Researcher: The target is a protein-glutamate methylesterase from Desulfobacterales, or possibly one domain of it: MFTKFDRIVVIGASFGGIDALIRLLSQLNDCNFPIVIAQHLKHTNEQTRLHEVLSKRTGMEVYLASEGMELQAGNAYVAQPGKHLVIKNDKLYLDDGNPVNHVKPAADVLFISAAETYGNKVIGIVLTGTGKDGTKGCVSIKNQGGITIAQDKETSEFFTMPENSIKANAIDFVLPIHEIANKIIVLTQSS

The starting design is a 63-residue minibinder: QLLKLKDKYKDNLSDEDKEIIEYLANNYKLLSVKIRKDYITVIVEDKDGEKDEVLFVLKEVNQ

Modelled complex:
């Protein structure tokens, strides 16, 4: 109701996700929605530079999420390894709680908070990876009237993560990586 | 194999990333390496079998 955009995209990815993200984001220039990303990476003593890789490769403005950062259409935001990323009131917050699904950040934490904040405006995407992260988040998104997309088997470097969400009946569209951007564009052209 | 990777890309890696690679080499099993023009990712496994991915950015070397 009080948002600056009609849709928000949230993405969860694990192994193989960086290449998948580059392919996806390269097709989403000048979009009218923010994109928020939980890519599984090991926490080291340094901040990740994933946002630099994604910005350089895609030409999109990609930011490393920080406490209180405001969501803007056309921008993407990546979680910091070692912290969960939570959406509230058009802003991002960092949560140093326990791992979820053995990972931190977890896509489930991001997706559930997005669904609670934006309801049916959420498009949730589960890309290549292992484990079951993203499944509960996709259920939450669908329960609130949002839409969920999973990367298909043929284009997933690791299909276990998308497959778990598909098997849970939590996915509306199963698509190859090169078709996901067009689906998002179609879904966001509701006006 | 991680130490060989560090040596091969020593001019393209930050000093901090070289230290991280040494730490990983001493404490983790290397499962896979993916190399691109501007980054490297590695998948490593600890003694408990937990797998993680680490990203290293490669800077250009001036000629």
């Amino acid at each position: 109701m009080f948002t600056k955009f009609d849709r928000i995209v949230v993405i969860g990815a694990s192994f193989g996700g960086i290449d998948a993200l580059i392919r996806l984001l390269s097709q989403l220039n000048d979009c009218n929605f923010p994109i928020v990303i939980a890519q599984h990476l090991k926490h080291t003593n340094e901040q990740t530079r994933l946002h630099e890789v994604l910005s350089k490769r895609t030409g999109m403005e990609v930011y490393l999420a920080s406490e209180g950062m405001e969501l803007q259409a056309g921008n993407a935001y990546v979680a910091q390894p070692g912290k969960h990323l939570v959406i509230k009131n058009d802003k991002l917050y960092l949560d140093d709680g326990n791992p979820v699904n053995h990972v931190k950040p977890a896509a489930d934490v991001l997706f559930i908070s997005a669904a609670e904040t934006y309801g049916n405006k959420v498009i949730g995407i589960v890309l290549t990876g292992t484990g079951k992260d993203g499944t509960k988040g996709c259920v939450s998104i669908k329960n609130q009237g949002g839409i969920t997309i999973a990367q298909d088997k043929e284009t997933s470097e690791f299909f276990t993560m998308p497959e778990n969400s598909i098997k849970a009946n939590a996915i509306d569209f199963v698509l190859p990586i090169h078709e996901i951007a067009n689906k998002i564009i179609v879904l966001t052209q509701s006006s | 194999q991680l130490l060989k990777l560090k040596d091969k890309y020593k001019d393209n890696l930050s000093d901090e990333d070289k230290e991280i690679i040494e730490y990983l080499a001493n404490n983790y099993k290397l499962l896979s390496v993916k190399i691109r023009k501007d980054y490297i990712t590695v998948i490593v496994e600890d003694k408990d079998g937990e797998k993680d991915e680490v990203l290293f950015v490669l800077k250009e070397v001036n000629q």

Where does it sit on the target?

Modeller: Binder strand 3 runs along the target loop containing L41 and K42, with a backbone hydrogen bond from binder E53 to target K42. Binder I43 packs on target F15, while binder Y39 and L55 cover a hydrophobic patch formed by target I18, I22, L41, L50 and V53. Around this, binder K34, R36 and D38 form salt bridges, and binder helix 2 meets target T44 and E46. All the structures and effects on binding here come from computation, not from experiment.

Researcher: Each mutation is in the binder and is judged against the parent, the best design so far. Is predicted binding gained or reduced with L24F?

Modeller: Reduced. L24, in helix 2, only grazes target K42. Phenylalanine packs against both K42 and T44 of the target, but binder Y28 loses its packing on K42. The larger ring may gain its contacts at a neighbour's expense. Leucine stays.

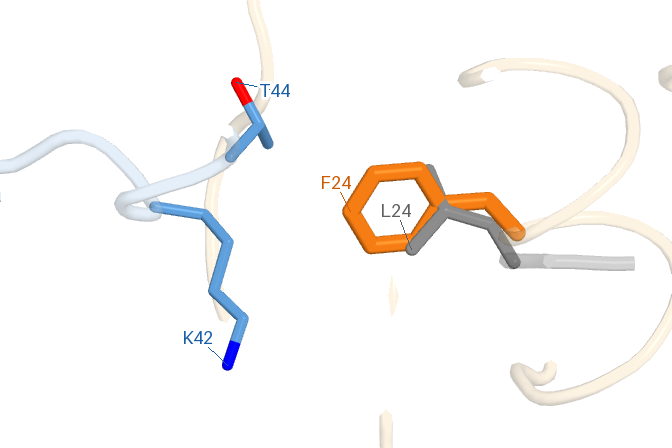
L24F beside target K42 and T44, with the old side chain in gray, the new one in orange and target residues in blue. Throughout, dashed lines are the polar contacts of just the one model drawn; some don't hold up in repeat predictions, and the text doesn't count them.

Researcher: Does D52E weaken the modelled interaction?

Modeller: No, it is predicted to tighten. In strand 3, both aspartate and glutamate pack on target K42 and form a salt bridge with it, so the kinds of contact don't explain the gain. The extra methylene may let the carboxylate meet the lysine more comfortably. D52E joins the parent.

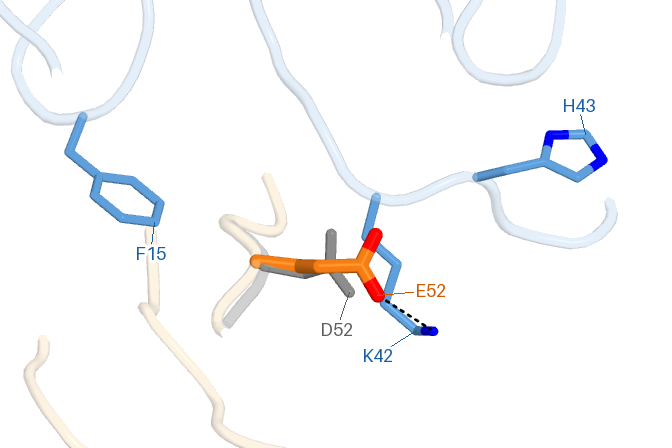
D52E with target F15, K42 and H43.

Researcher: Rank R36K against the parent: which is expected to bind more strongly?

Modeller: The parent, in the prediction. R36, in strand 1, forms a salt bridge with target D19, whereas lysine only brushes target D19 and R57. The charge is the same, so the bridge probably depends on arginine's longer reach and broad guanidinium group. Arginine stays.

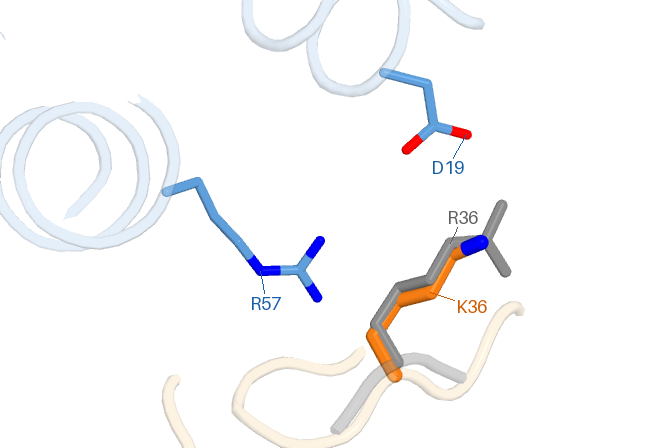
R36K with target D19 and R57.

Researcher: How does E53A look?

Modeller: Promising: predicted binding improves. E53 packs on target F15 and L41. Alanine gives up the L41 contact but keeps the packing on F15 and the backbone hydrogen bond to target K42. My inference is that a carboxylate is costly to bury among these hydrophobic residues, and a methyl group fits more easily. E53A is carried forward.

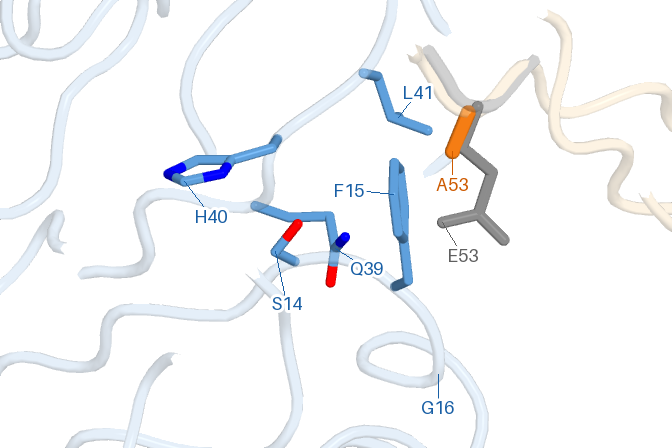
E53A with target S14, F15, G16, Q39, H40 and L41.

Researcher: Does K37D help or hurt?

Modeller: Neither, by the computation. This loop residue makes only glancing contact with target R57, as lysine or as aspartate. An acid near an arginine might seem useful, but no salt bridge forms. The parent keeps lysine.

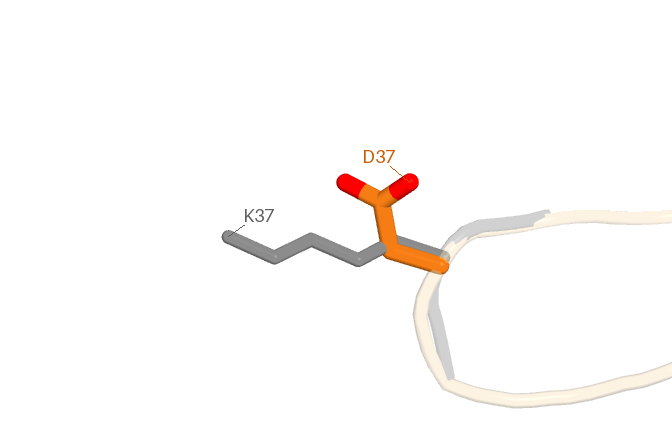
K37D, with no target residue close enough to be drawn.

Researcher: Is the pair I20L and K59D deleterious to predicted binding?

Modeller: No; it is predicted to be advantageous. In helix 2, I20 packs on target T44 and E46, and leucine retains only T44. In a loop, K59 has no consistent target contact, while aspartate forms a salt bridge with target R49. The like-charge approach of binder E16 to target E46, seen in the starting design, also reappears. The new bridge is a plausible source of the gain, but the mutations come together, so neither can take the credit alone. Both enter the parent.

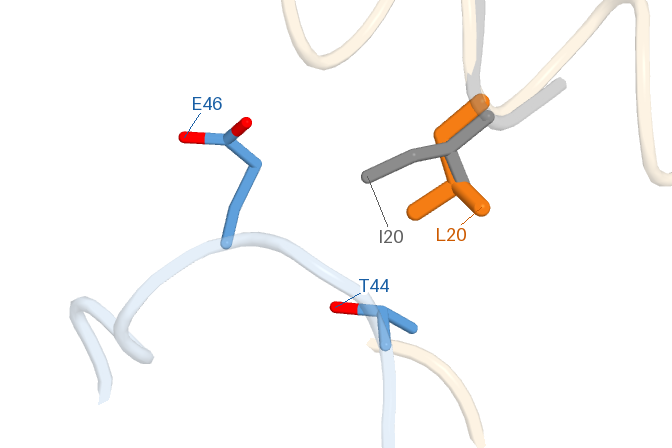
I20L with target T44 and E46.

Researcher: Is computed binding gained or reduced with V42A and D59E together?

Modeller: Neither; it's about unchanged. Binder position 42, in strand 2, has no lasting target contact with either side chain, and E59 keeps the salt bridge to target R49. Binder K34 adds packing on target E157, and binder L55 on target V53, without a net benefit. Either acid seems able to reach R49. Neither mutation is kept.

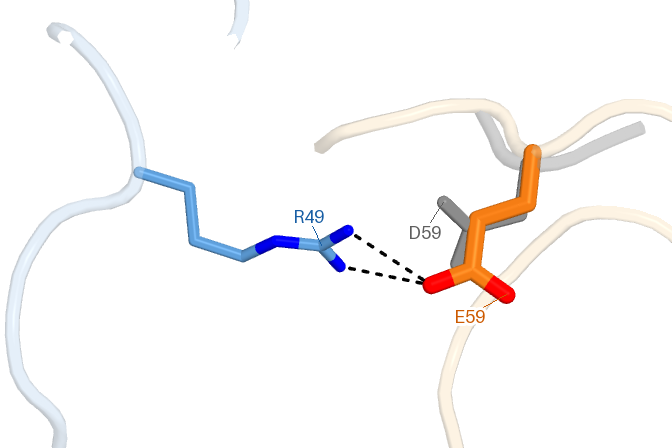
D59E with target R49.

Researcher: Does A53R weaken the modelled interaction?

Modeller: Yes, the predicted loss is large. Alanine has just its packing on target F15 and the backbone bond to target K42. Arginine keeps those, adds packing on target S14, H40 and L41, and hydrogen-bonds to S14 and the H40 backbone. However, binder E52 loses its salt bridge to K42, and binder Y28 its packing there. Since alanine also beats glutamate, I infer that a long, charged side chain suits this spot poorly, whichever its sign. Alanine stays.

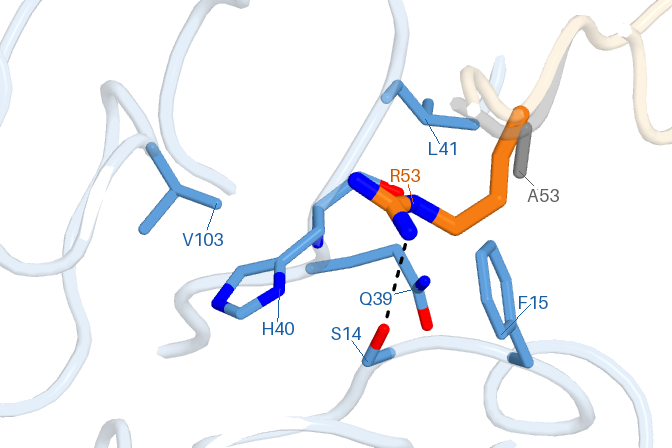
A53R with target S14, F15, Q39, H40, L41 and V103.

Researcher: Which ranks as the stronger predicted binder, E16H or the parent?

Modeller: Neither; they look equivalent in the model. E16, in helix 2, packs on target E46, bringing two negative charges close. Histidine keeps the packing and replaces that pairing with a hydrogen bond. That sounds favorable, but water may already screen the repulsion. The parent is unchanged.

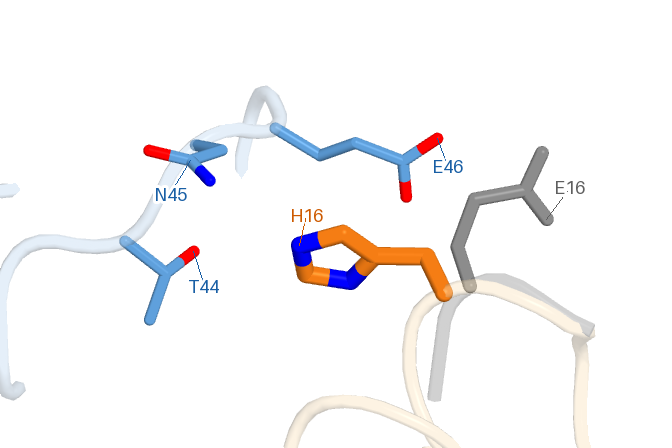
E16H with target T44, N45 and E46.

Researcher: How does E50Q look?

Modeller: Unremarkable, with predicted binding about level. Binder E50, in strand 3, scarcely reaches target H102, and glutamine does the same. The charge seems to contribute little across so faint a contact. E50Q is not adopted.

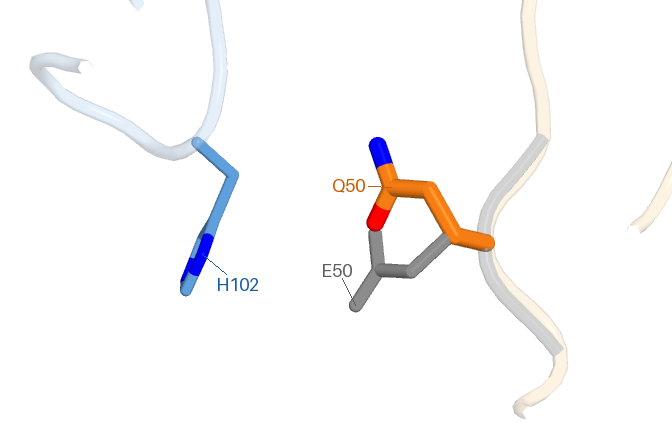
E50Q with target H102.

Researcher: Does Y28E help or hurt?

Modeller: Neither, as predicted binding hardly moves. Y28, in a loop, packs on target K42 and hydrogen-bonds to it. Glutamate substitutes a salt bridge, and binder L55 picks up packing on target V53. One way of holding the lysine appears about as good as the other. Tyrosine stays.

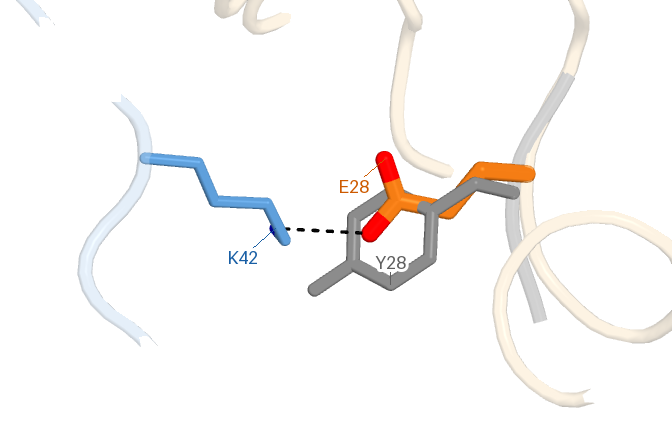
Y28E with target K42.

Researcher: Is E50Y deleterious?

Modeller: No, it is predicted to be neutral. Glutamate's faint touch on target H102 disappears, and the tyrosine finds no stable partner on the target. Added hydrophobic surface is unlikely to help without something to cover. The parent keeps E50.

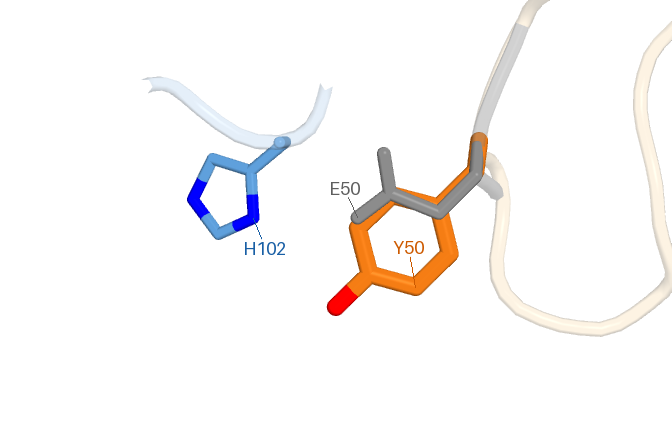
E50Y with target H102.

Researcher: Is predicted binding gained or reduced with K51A?

Modeller: Neither; it is essentially the same. In strand 3, lysine and alanine both pack on target F15. This suggests that the contact comes from the part of the residue nearest the backbone, with little help from the charged tip. K51 remains.

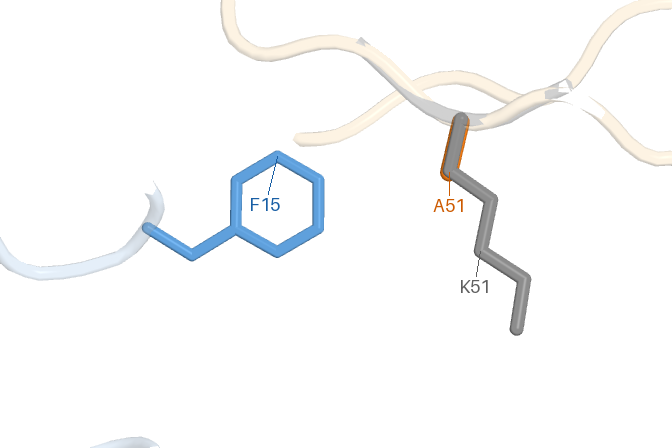
K51A with target F15.

Researcher: Does E16K weaken the interaction?

Modeller: No, the computed interaction is essentially unaffected. Lysine still packs on target E46 and removes the like-charge pairing, but forms no salt bridge. With glutamate, histidine and lysine all equivalent, charge seems to matter little here. E16 stays.

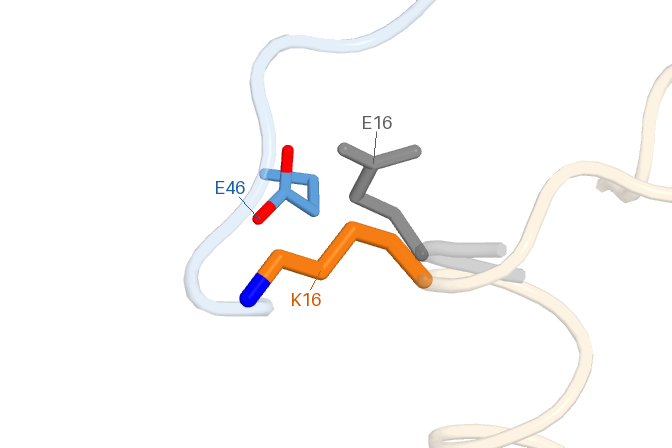
E16K with target E46.

Researcher: Rank the variant with E50H and L55W against the parent.

Modeller: The parent is predicted to bind far more strongly. In it, E50 just grazes target H102, while L55, in strand 3, packs on target I18, L41 and L50. The variant cannot be placed reliably on the target, so its contacts are unknown. Because position 50 tolerates glutamine and tyrosine, I suspect tryptophan is too bulky for leucine's place, though L55W is not tested alone. Both mutations are dropped.

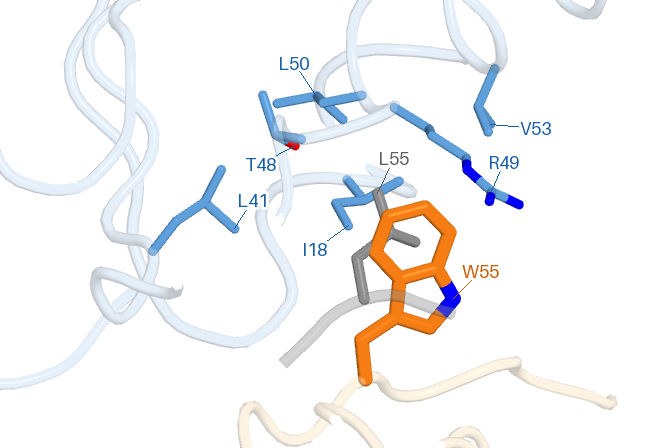
L55W with target I18, L41, T48, R49, L50 and V53.

Researcher: How does Y39Q with L55R look?

Modeller: Poor; predicted binding deteriorates sharply. In the parent, Y39 on strand 2 packs on target I18, I22 and V53 and hydrogen-bonds to target D19, while L55 covers the adjoining hydrophobic surface. The variant has no trustworthy binding pose. Putting a polar amide and a charge against this patch probably undermines the packing, but the blame cannot be divided between them. The parent keeps Y39 and L55.

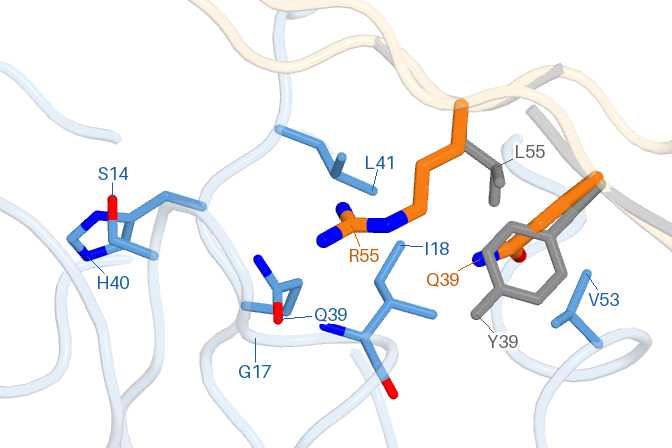
L55R and Y39Q, with the variant laid onto the parent's pose, near target S14, G17, I18, Q39, H40, L41 and V53.

Researcher: Does E50I help or hurt?

Modeller: Neither, according to the prediction. Isoleucine loses the marginal contact with target H102 and makes no persistent new one. As with glutamine and tyrosine, the side chain seems too peripheral to matter. It is not kept.

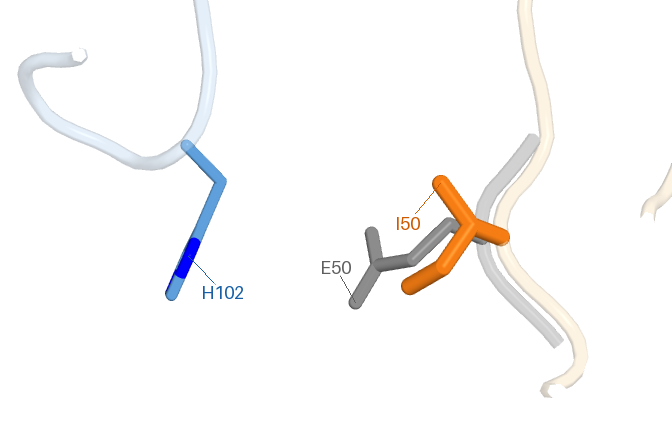
E50I with target H102.

Researcher: Which design is best overall?

Modeller: The one carrying I20L, D52E, E53A and K59D. It is predicted to bind far better than the start, and its interface is modelled with confidence: QLLKLKDKYKDNLSDEDKELIEYLANNYKLLSVKIRKDYITVIVEDKDGEKEAVLFVLDEVNQ

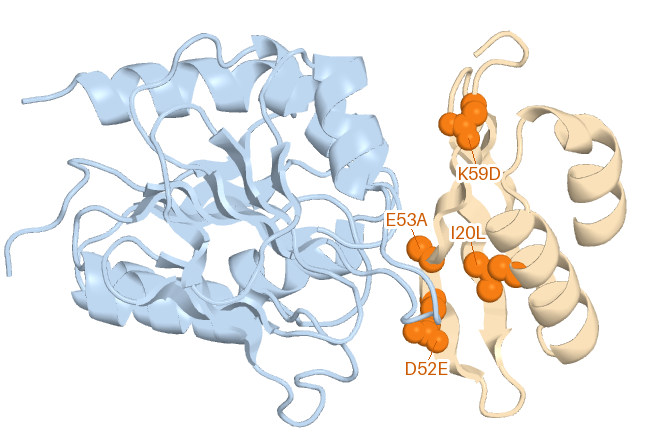
The final complex, with the target in pale blue, the binder in pale orange and the side chains at I20L, D52E, E53A and K59D as orange spheres.

Researcher: What does this target want from a binder?

Modeller: The predictions favor hydrophobic cover for the patch around target I18, supplied by binder Y39 and L55, with binder I43 against target F15 and F158. They also favor a strand hydrogen-bonded to the backbone of target K42, with a small side chain at binder position 53. The K42 side chain is best served by glutamate rather than aspartate at binder 52, alongside leucine at 24 and either tyrosine or glutamate at 28.

Around that core, the favored design pairs binder R36 with target D19, and an acid at binder 59 with target R49, though the latter's benefit is seen only together with I20L. It also retains the untested bridges from binder K34 to target D19 and E157, and from binder D38 to target R57. Binder positions 16, 37, 50 and 51 tolerate the single substitutions tried but gain nothing from them.

The predictions argue against long, charged side chains at binder 53, phenylalanine at 24 and lysine at 36. They also warn against bulk or charge at 55 and loss of the ring at 39, although that evidence comes only from paired mutations.